The site on this target, the cell envelope biogenesis protein OmpA from an unclassified Acinetobacter, poses a mixed chemical problem. A helix runs into a loop, placing greasy side chains among amides, exposed backbone and charges, and a 94-residue minibinder has to accommodate them all. Every structure and binding outcome here is a computed prediction, not a measurement.

Target sequence: MKYSLIASLCIALTLAACTTTKMQSTNGVQDLDQKILIELKQGLPLYFNHNSRQIDVRYEPYLTAASKILAQNKSFILQVDGHTDNRGSIAANQKVSLERANAVRNELVMQYNVDPKQISTQGYGPNQPIADNTTEEGRALNRRVNLTLKIQ

Starting binder: NLIKKLINEQIMNFIKTFVNVLREKGGLEGMSAEKVEEEQQRLFKIVQEFLRKKDKEKAEKDFLEVLKEYGLTGFESQVSNFLDLMEKEFPDYP

This is the structural model for those sequences.
């Protein structure tokens, strides 16, 4: 039970490395926010599993950045467009695509305190594919929500 | 009336989700199930009246007062945005 000195040194080195990374990441965070802004202007895709409305935690930095941009620019609108692959009925996919868009909006409002007047949602079902629906790889790309920042 | 029941269940689910988010942010836990249900029913009536009368100022005040009675303060903008979301989701509430 006497590894506390070694564990303390490892913890201290880990904390020092995290501190150094945090200082360097401060400038990297500004660069990441600008990169995210560029991606939002172009249309940022969030990908979903089949019939899922769960937003992957890896998208949290993007949602955080979007919320900051919207808070600083009250005239900006975030357009949230839901999409599905082609499996299932058109009616079911229209419902799922809108539910995905609304889930993203509801998370932005409830978790990130975004004003819902700055968010517009629409569901397109399977009608706007960006990839081949005959392959699983293409269907995975079609199961998405696009976040597009509208400055007007 | 099945449609009205489904709409009201949907509103209640929004309230449960919203309050859970606020409690997580505020670090509050440990309310009894009876108190949780009491809070939810009071908030449901406030949202219902808001959707009918569209008096947002009264609804905000009443909603914040119930939250305060159950230990949640400092969420004025969140409540304002939540009520706007409810109005957007249920524009024709009977």
């Amino acid at each position: 039970m006497k590894y506390s000195l070694i564990a303390s040194l490892c913890i201290a080195l880990t904390l020092a490395a995290c501190t150094t990374t945090k200082m360097q990441s401060t400038n990297g965070v500004q660069d990441l926010d600008q990169k995210i802004l560029i991606e939002l202007k172009q249309g940022l895709p969030l990908y979903f599993n089949h019939n899922s409305r769960q937003i992957d935690v890896r998208y949290e930095p993007y949602l955080t950045a979007a919320s900051k941009i919207l808070a600083q620019n009250k005239s900006f609108i975030l357009q949230v467009d839901g999409h599905t692959d082609n499996r299932g009925s058109i009616a079911a996919n229209q419902k799922v695509s809108l539910e995905r868009a609304n889930a993203v909006r509801n998370e932005l409002v409830m978790q990130y305190n975004v004003d819902p007047k700055q968010i517009s949602t629409q569901g397109y079902g399977p009608n706007q594919p960006i990839a081949d629906n005959t392959t699983e790889e293409g269907r995975a790309l079609n199961r998405r929500v696009n976040l597009t920042l509208k400055i007007q | 009336n099945l449609i009205k029941k489904l709409i009201n269940e949907q509103i209640m689910n929004f309230i449960k989700t919203f309050v859970n988010v606020l409690r997580e942010k505020g670090g509050l836990e440990g309310m009894s199930a009876e108190k949780v249900e009491e809070e939810q029913q009071r908030l449901f009536k406030i949202v219902q009246e808001f959707l009918r009368k569209k008096d947002k100022e009264k609804a905000e005040k009443d909603f914040l007062e119930v939250l305060k009675e159950y230990g949640l303060t400092g969420f004025e903008s969140q409540v304002s945005n939540f009520l706007d979301l409810m109005e957007k989701e249920f524009p024709d509430y009977p």

The binder's helix 1 lies against target Met110 and Gln111, while its helix 4 reaches from Arg105 to the loop bearing Asn113, Pro116 and Lys117. Each mutant is compared with the template, the best design so far.

## Mutant 1

Phe14→Met + Thr17→Lys makes the modelled interaction stronger. Both helix 1 positions still touch target Met110, as binder Leu85 now does too, and Lys17 adds a salt bridge to target Glu107. That charge pair may help, though its effect is not isolated. This becomes the template.

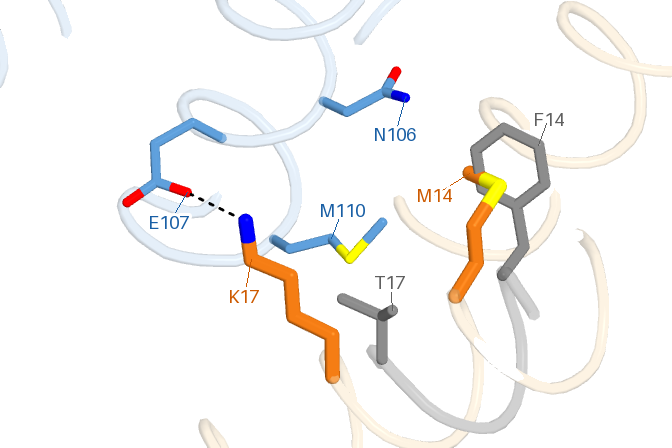
Phe14→Met + Thr17→Lys beside target Asn106, Glu107 and Met110, with old side chains gray, new ones orange and target residues blue. Dashes in these pictures mark polar contacts in a single prediction; the text goes by what most predictions agree on, which may be fewer bonds.

## Mutant 2

With Asp84→Met + Leu85→Ala, the modelled interaction gets much weaker, and no reliable pose emerges. In the template, Asp84 pairs with target Lys117, and Leu85 nestles among Arg105, Asn106, Val109, Met110 and Pro116. Alanine probably leaves that hydrophobic seat underfilled.

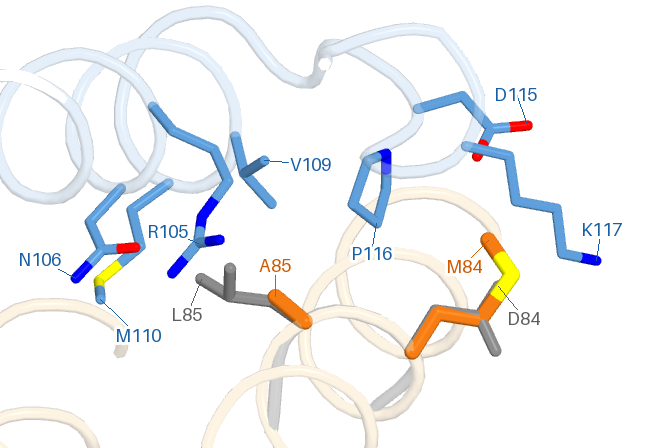
Asp84→Met + Leu85→Ala overlaid on the template pose, near target Val109, Pro116 and Lys117.

## Mutant 3

Ser77→Arg + Asn81→Leu + Asp84→Arg + Leu85→Ile greatly weakens the modelled interaction, leaving the binder's placement uncertain. The original Ser77 and Asn81 both hydrogen-bond to target Asn113. Leucine's side chain cannot do that, and Arg84 would bring a positive charge toward target Lys117, so several causes are plausible.

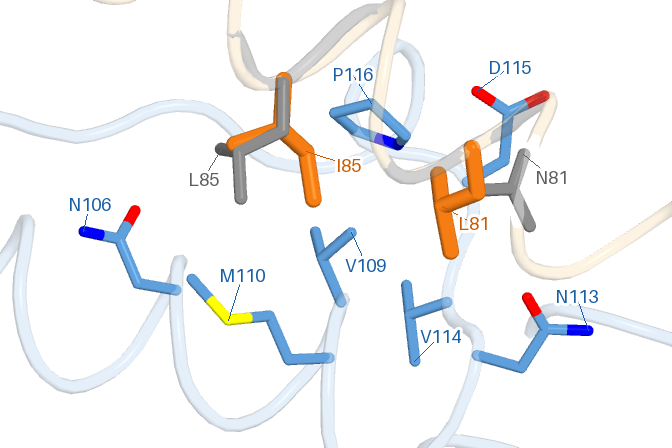
Asn81→Leu and Leu85→Ile overlaid on the template pose, near target Val109, Asn113 and Pro116.

## Mutant 4

Phe82→Ile + Leu85→His also gives a far weaker modelled interaction, without a dependable pose. Both original side chains lie against target Met110. Isoleucine has less reach than phenylalanine, and a polar histidine may suit this greasy patch poorly.

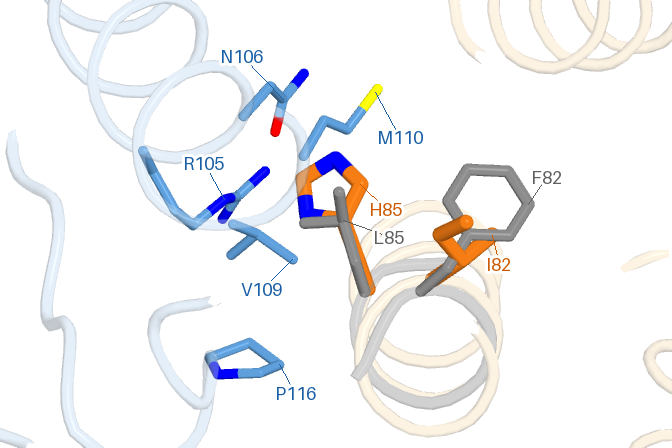
Phe82→Ile + Leu85→His overlaid on the template pose, beside target Val109 and Met110.

## Mutant 5

For Gln78→Met + Leu85→Ala, the modelled interaction weakens sharply and the docking is unresolved. Gln78 had rested against target Asn113. Sharing Ala85 with mutant 2 casts suspicion on the loss of leucine, although neither tests it alone.

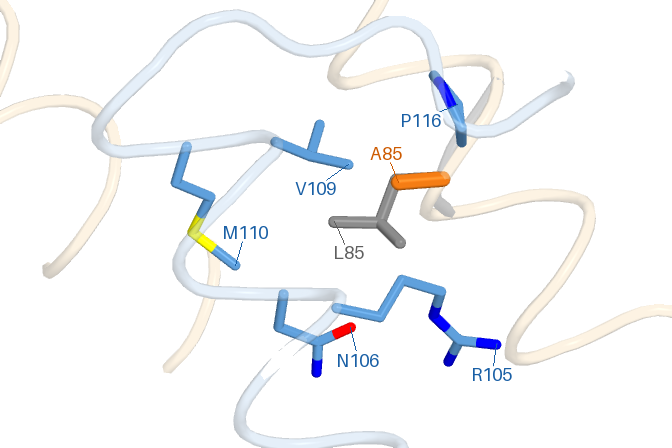
Leu85→Ala overlaid on the template pose, among target Arg105, Val109, Met110 and Pro116.

## Mutant 6

Phe18→Ile + Gln78→Ser leaves the modelled interaction much weaker, with no trustworthy pose. Phe18 covers target Met110 from helix 1, and Gln78 meets Asn113 from helix 4. Shrinking both may remove support from the two helices at once.

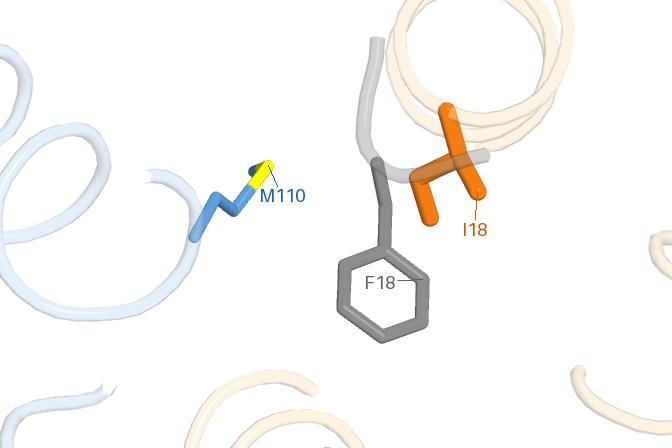
Phe18→Ile overlaid on the template pose, next to target Met110.

## Mutant 7

The modelled interaction gets weaker with Lys17→Arg + Ser77→Thr + Phe82→Met + Lys88→Arg. Arg17 keeps the salt bridge to target Glu107, Thr77 keeps the hydrogen bond to Asn113, and Arg88 trades contact with Arg105 for backbone hydrogen bonds to Pro116 and Ile119. But Arg17 leaves Met110 and Met82 only grazes it, so lost packing may outweigh the new bonds.

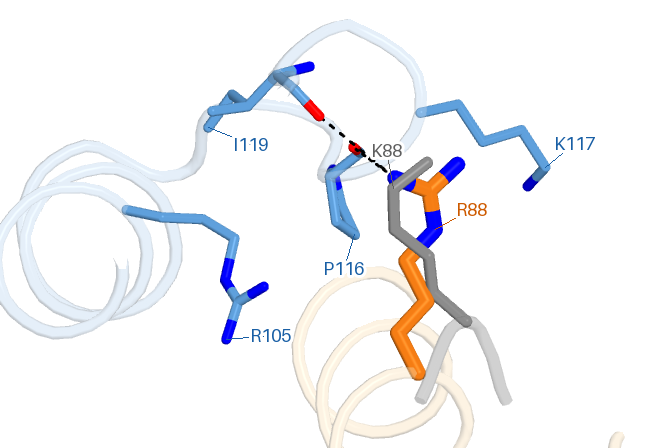
Lys88→Arg with target Arg105, Pro116 and Ile119.

## Mutant 8

Met14→Trp + Ser77→Tyr weakens the modelled interaction severely, and the pose becomes unreliable. Met14 had touched target Met110, and Ser77 had bonded to Asn113. Large rings could crowd either spot.

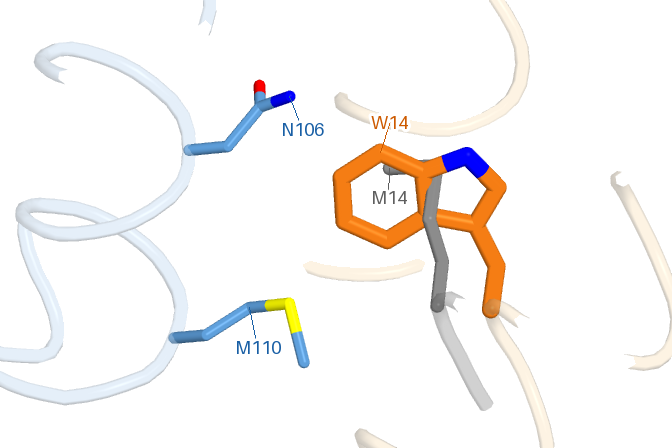
Met14→Trp near target Asn106 and Met110.

## Mutant 9

After Ser77→Phe + Gln78→His + Leu85→Met + Glu89→Gln, the modelled interaction is far weaker, with no settled arrangement. The substitutions remove the hydroxyl that bonds to target Asn113 and the charge that pairs with Arg105, while reshaping position 85. Their separate costs are unknown.

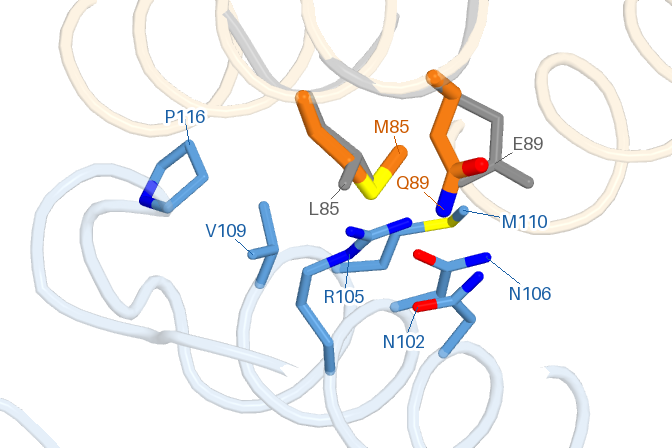
Leu85→Met and Glu89→Gln overlaid on the template pose, near target Arg105, Val109 and Met110.

## Mutant 10

Ser77→Asn + Gln78→Arg + Asp84→Glu + Glu89→Gln makes the modelled interaction much weaker, again without a credible pose. The original residues contact target Asn113, Lys117 and Arg105. All the replacements are polar, which suggests that length and charge matter here as well as polarity.

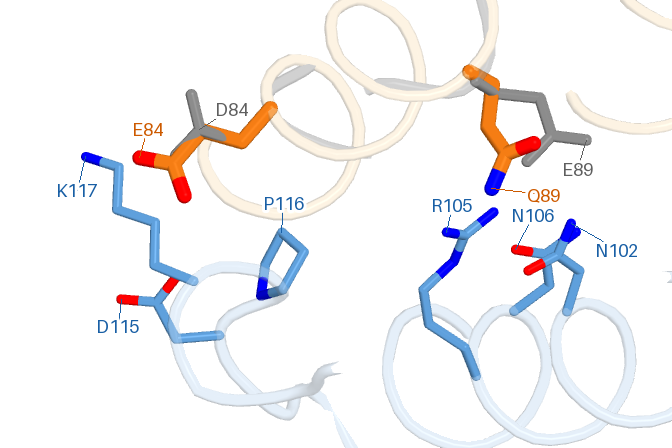
Asp84→Glu and Glu89→Gln overlaid on the template pose, near target Arg105, Asp115 and Lys117.

## Mutant 11

With Glu60→Leu + Lys88→Ile, the modelled interaction gets much stronger. Lys88 lay against target Arg105, another positive residue, whereas Ile88 sits on Pro116. Exchanging likely repulsion for hydrophobic contact could explain the gain, even though binder Met14 and Leu85 slip away from Met110. Position 60, in helix 3, makes no lasting target contact either way, but may contribute indirectly. Both substitutions enter the template.

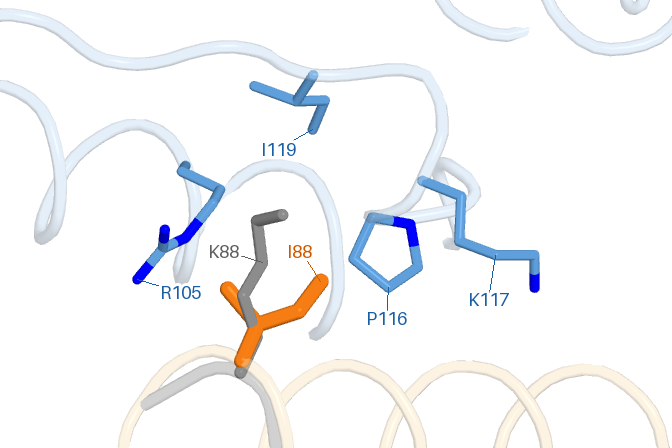
Lys88→Ile with target Arg105 and Pro116.

## Mutant 12

Met14→Leu + Asp84→Leu leaves the modelled interaction essentially unchanged. Either residue at 14 only brushes target Asn106 and Met110. Leu84 gives up the salt bridge to Lys117, but packs against it and Pro116 and removes a negative charge near Asp115. These effects may cancel, and the template stays.

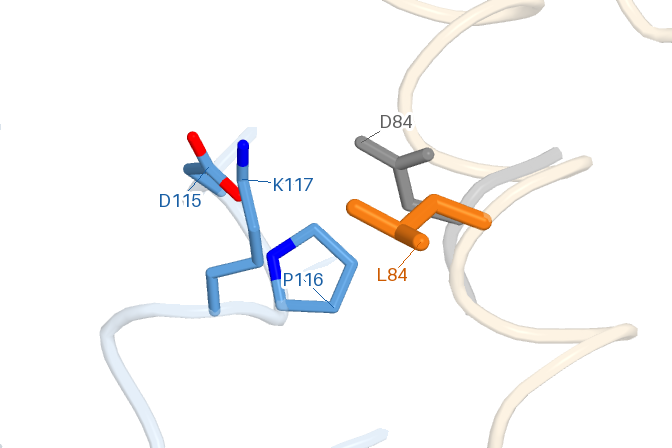
Asp84→Leu beside target Asp115, Pro116 and Lys117.

## Mutant 13

Asn13→Pro + Lys17→Thr + Gln78→Arg + Glu89→Gln strengthens the modelled interaction. Arg78 still touches target Asn113 and adds hydrogen bonds to the backbone of Met110 and Gln111. Arginine suits such a helix end, where carbonyls are exposed, and this may offset the loss of binder Lys25's bond to Gln111.

Thr17 keeps contact with target Met110 but gives up the Glu107 salt bridge, Gln89 holds Arg105 by a hydrogen bond in place of a charge pair, and Pro13, like Asn13, has no steady contact. Arg78 and Gln89 also appear in mutant 10, so its changes at 77 or 84, or its earlier template, may explain the difference. All four substitutions carry forward.

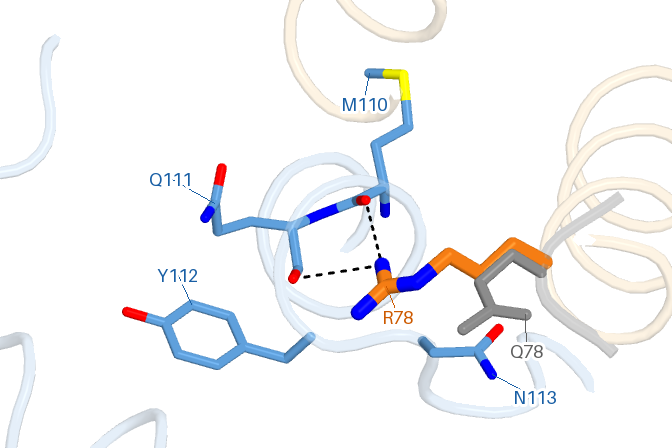
Gln78→Arg with target Met110, Gln111 and Asn113.

## Mutant 14

Met14→Leu + Phe82→Trp + Asp84→Glu + Gln89→His yields a weaker modelled interaction. Leu14 still skims the surface and Trp82 still meets target Met110. Glu84 keeps the Lys117 salt bridge but leaves Pro116, and His89 bonds to Asn106 instead of Arg105. Those shifts may be the cost, despite binder Lys25 regaining Gln111.

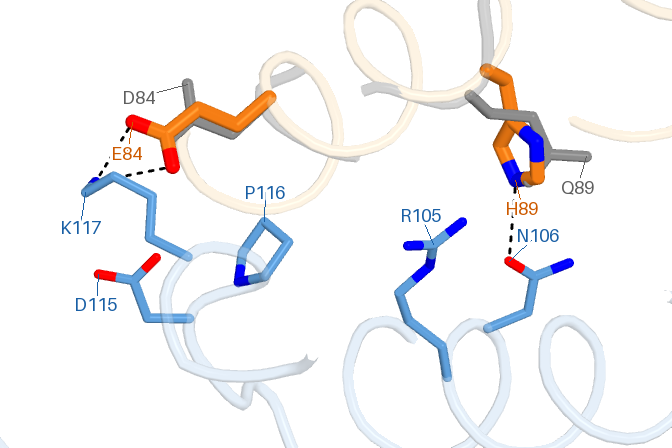
Asp84→Glu and Gln89→His near target Arg105, Asn106, Pro116 and Lys117.

## Mutant 15

Under Val21→Pro + Asn81→Gly, the modelled interaction becomes far weaker. Pro21 hardly reaches target Gln111, where valine packed, and Gly81 loses both hydrogen bonds to Asn113. Binder Arg78 also releases the Gln111 backbone and Leu85 leaves Pro116, although Thr17 gains a bond to Gln111 and Leu85 regains Met110. Proline and glycine may additionally destabilize their helices.

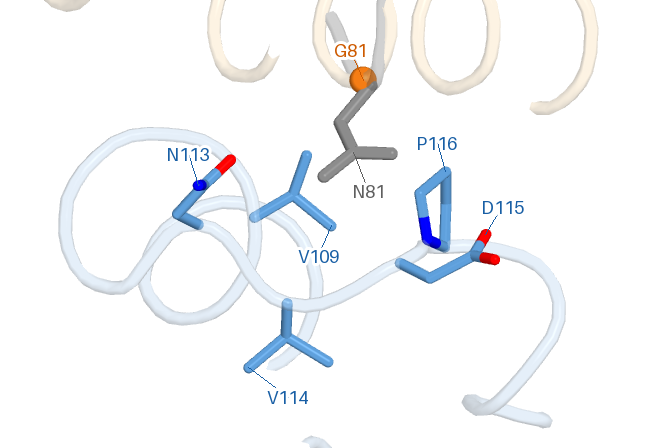
Asn81→Gly beside target Val109, Asn113 and Pro116.

## What the target wants

The best design is mutant 13, whose modelled interaction is far stronger than the starting binder's. It carries Asn13→Pro + Phe14→Met + Glu60→Leu + Gln78→Arg + Lys88→Ile + Glu89→Gln.

Final binder: NLIKKLINEQIMPMIKTFVNVLREKGGLEGMSAEKVEEEQQRLFKIVQEFLRKKDKEKALKDFLEVLKEYGLTGFESRVSNFLDLMEIQFPDYP

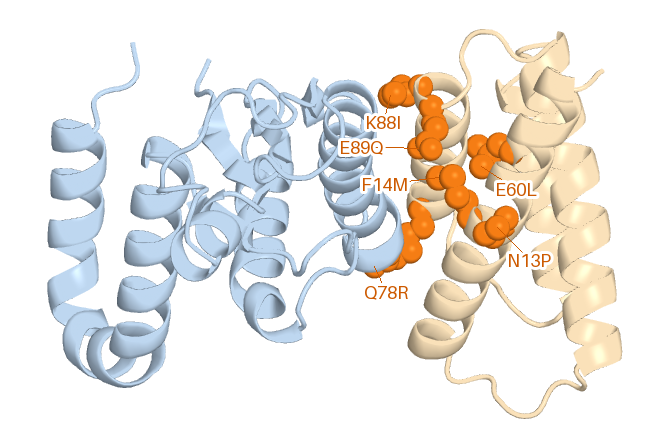
The final complex, with the target pale blue, the binder pale orange and side chains that differ from the start as orange spheres.

Since substitutions always come in groups, the preferences are inferences. The predictions favor hydrophobic cover from binder Phe18 and Phe82 on target Met110, Val21 on Gln111, Leu85 between Val109 and Pro116, and Ile88 on Pro116. Around this they favor hydrogen bonding, with Ser77 and Asn81 at target Asn113, Arg78 at the helix end and Gln89 at Arg105. The salt bridges from binder positions 17, 84 and 89 appear dispensable.

The predictions argue against replacing Leu85 or Asn81, adding bulk at 77, shrinking the phenylalanines, placing a positive charge at 88 near target Arg105, or putting helix breakers at contact positions.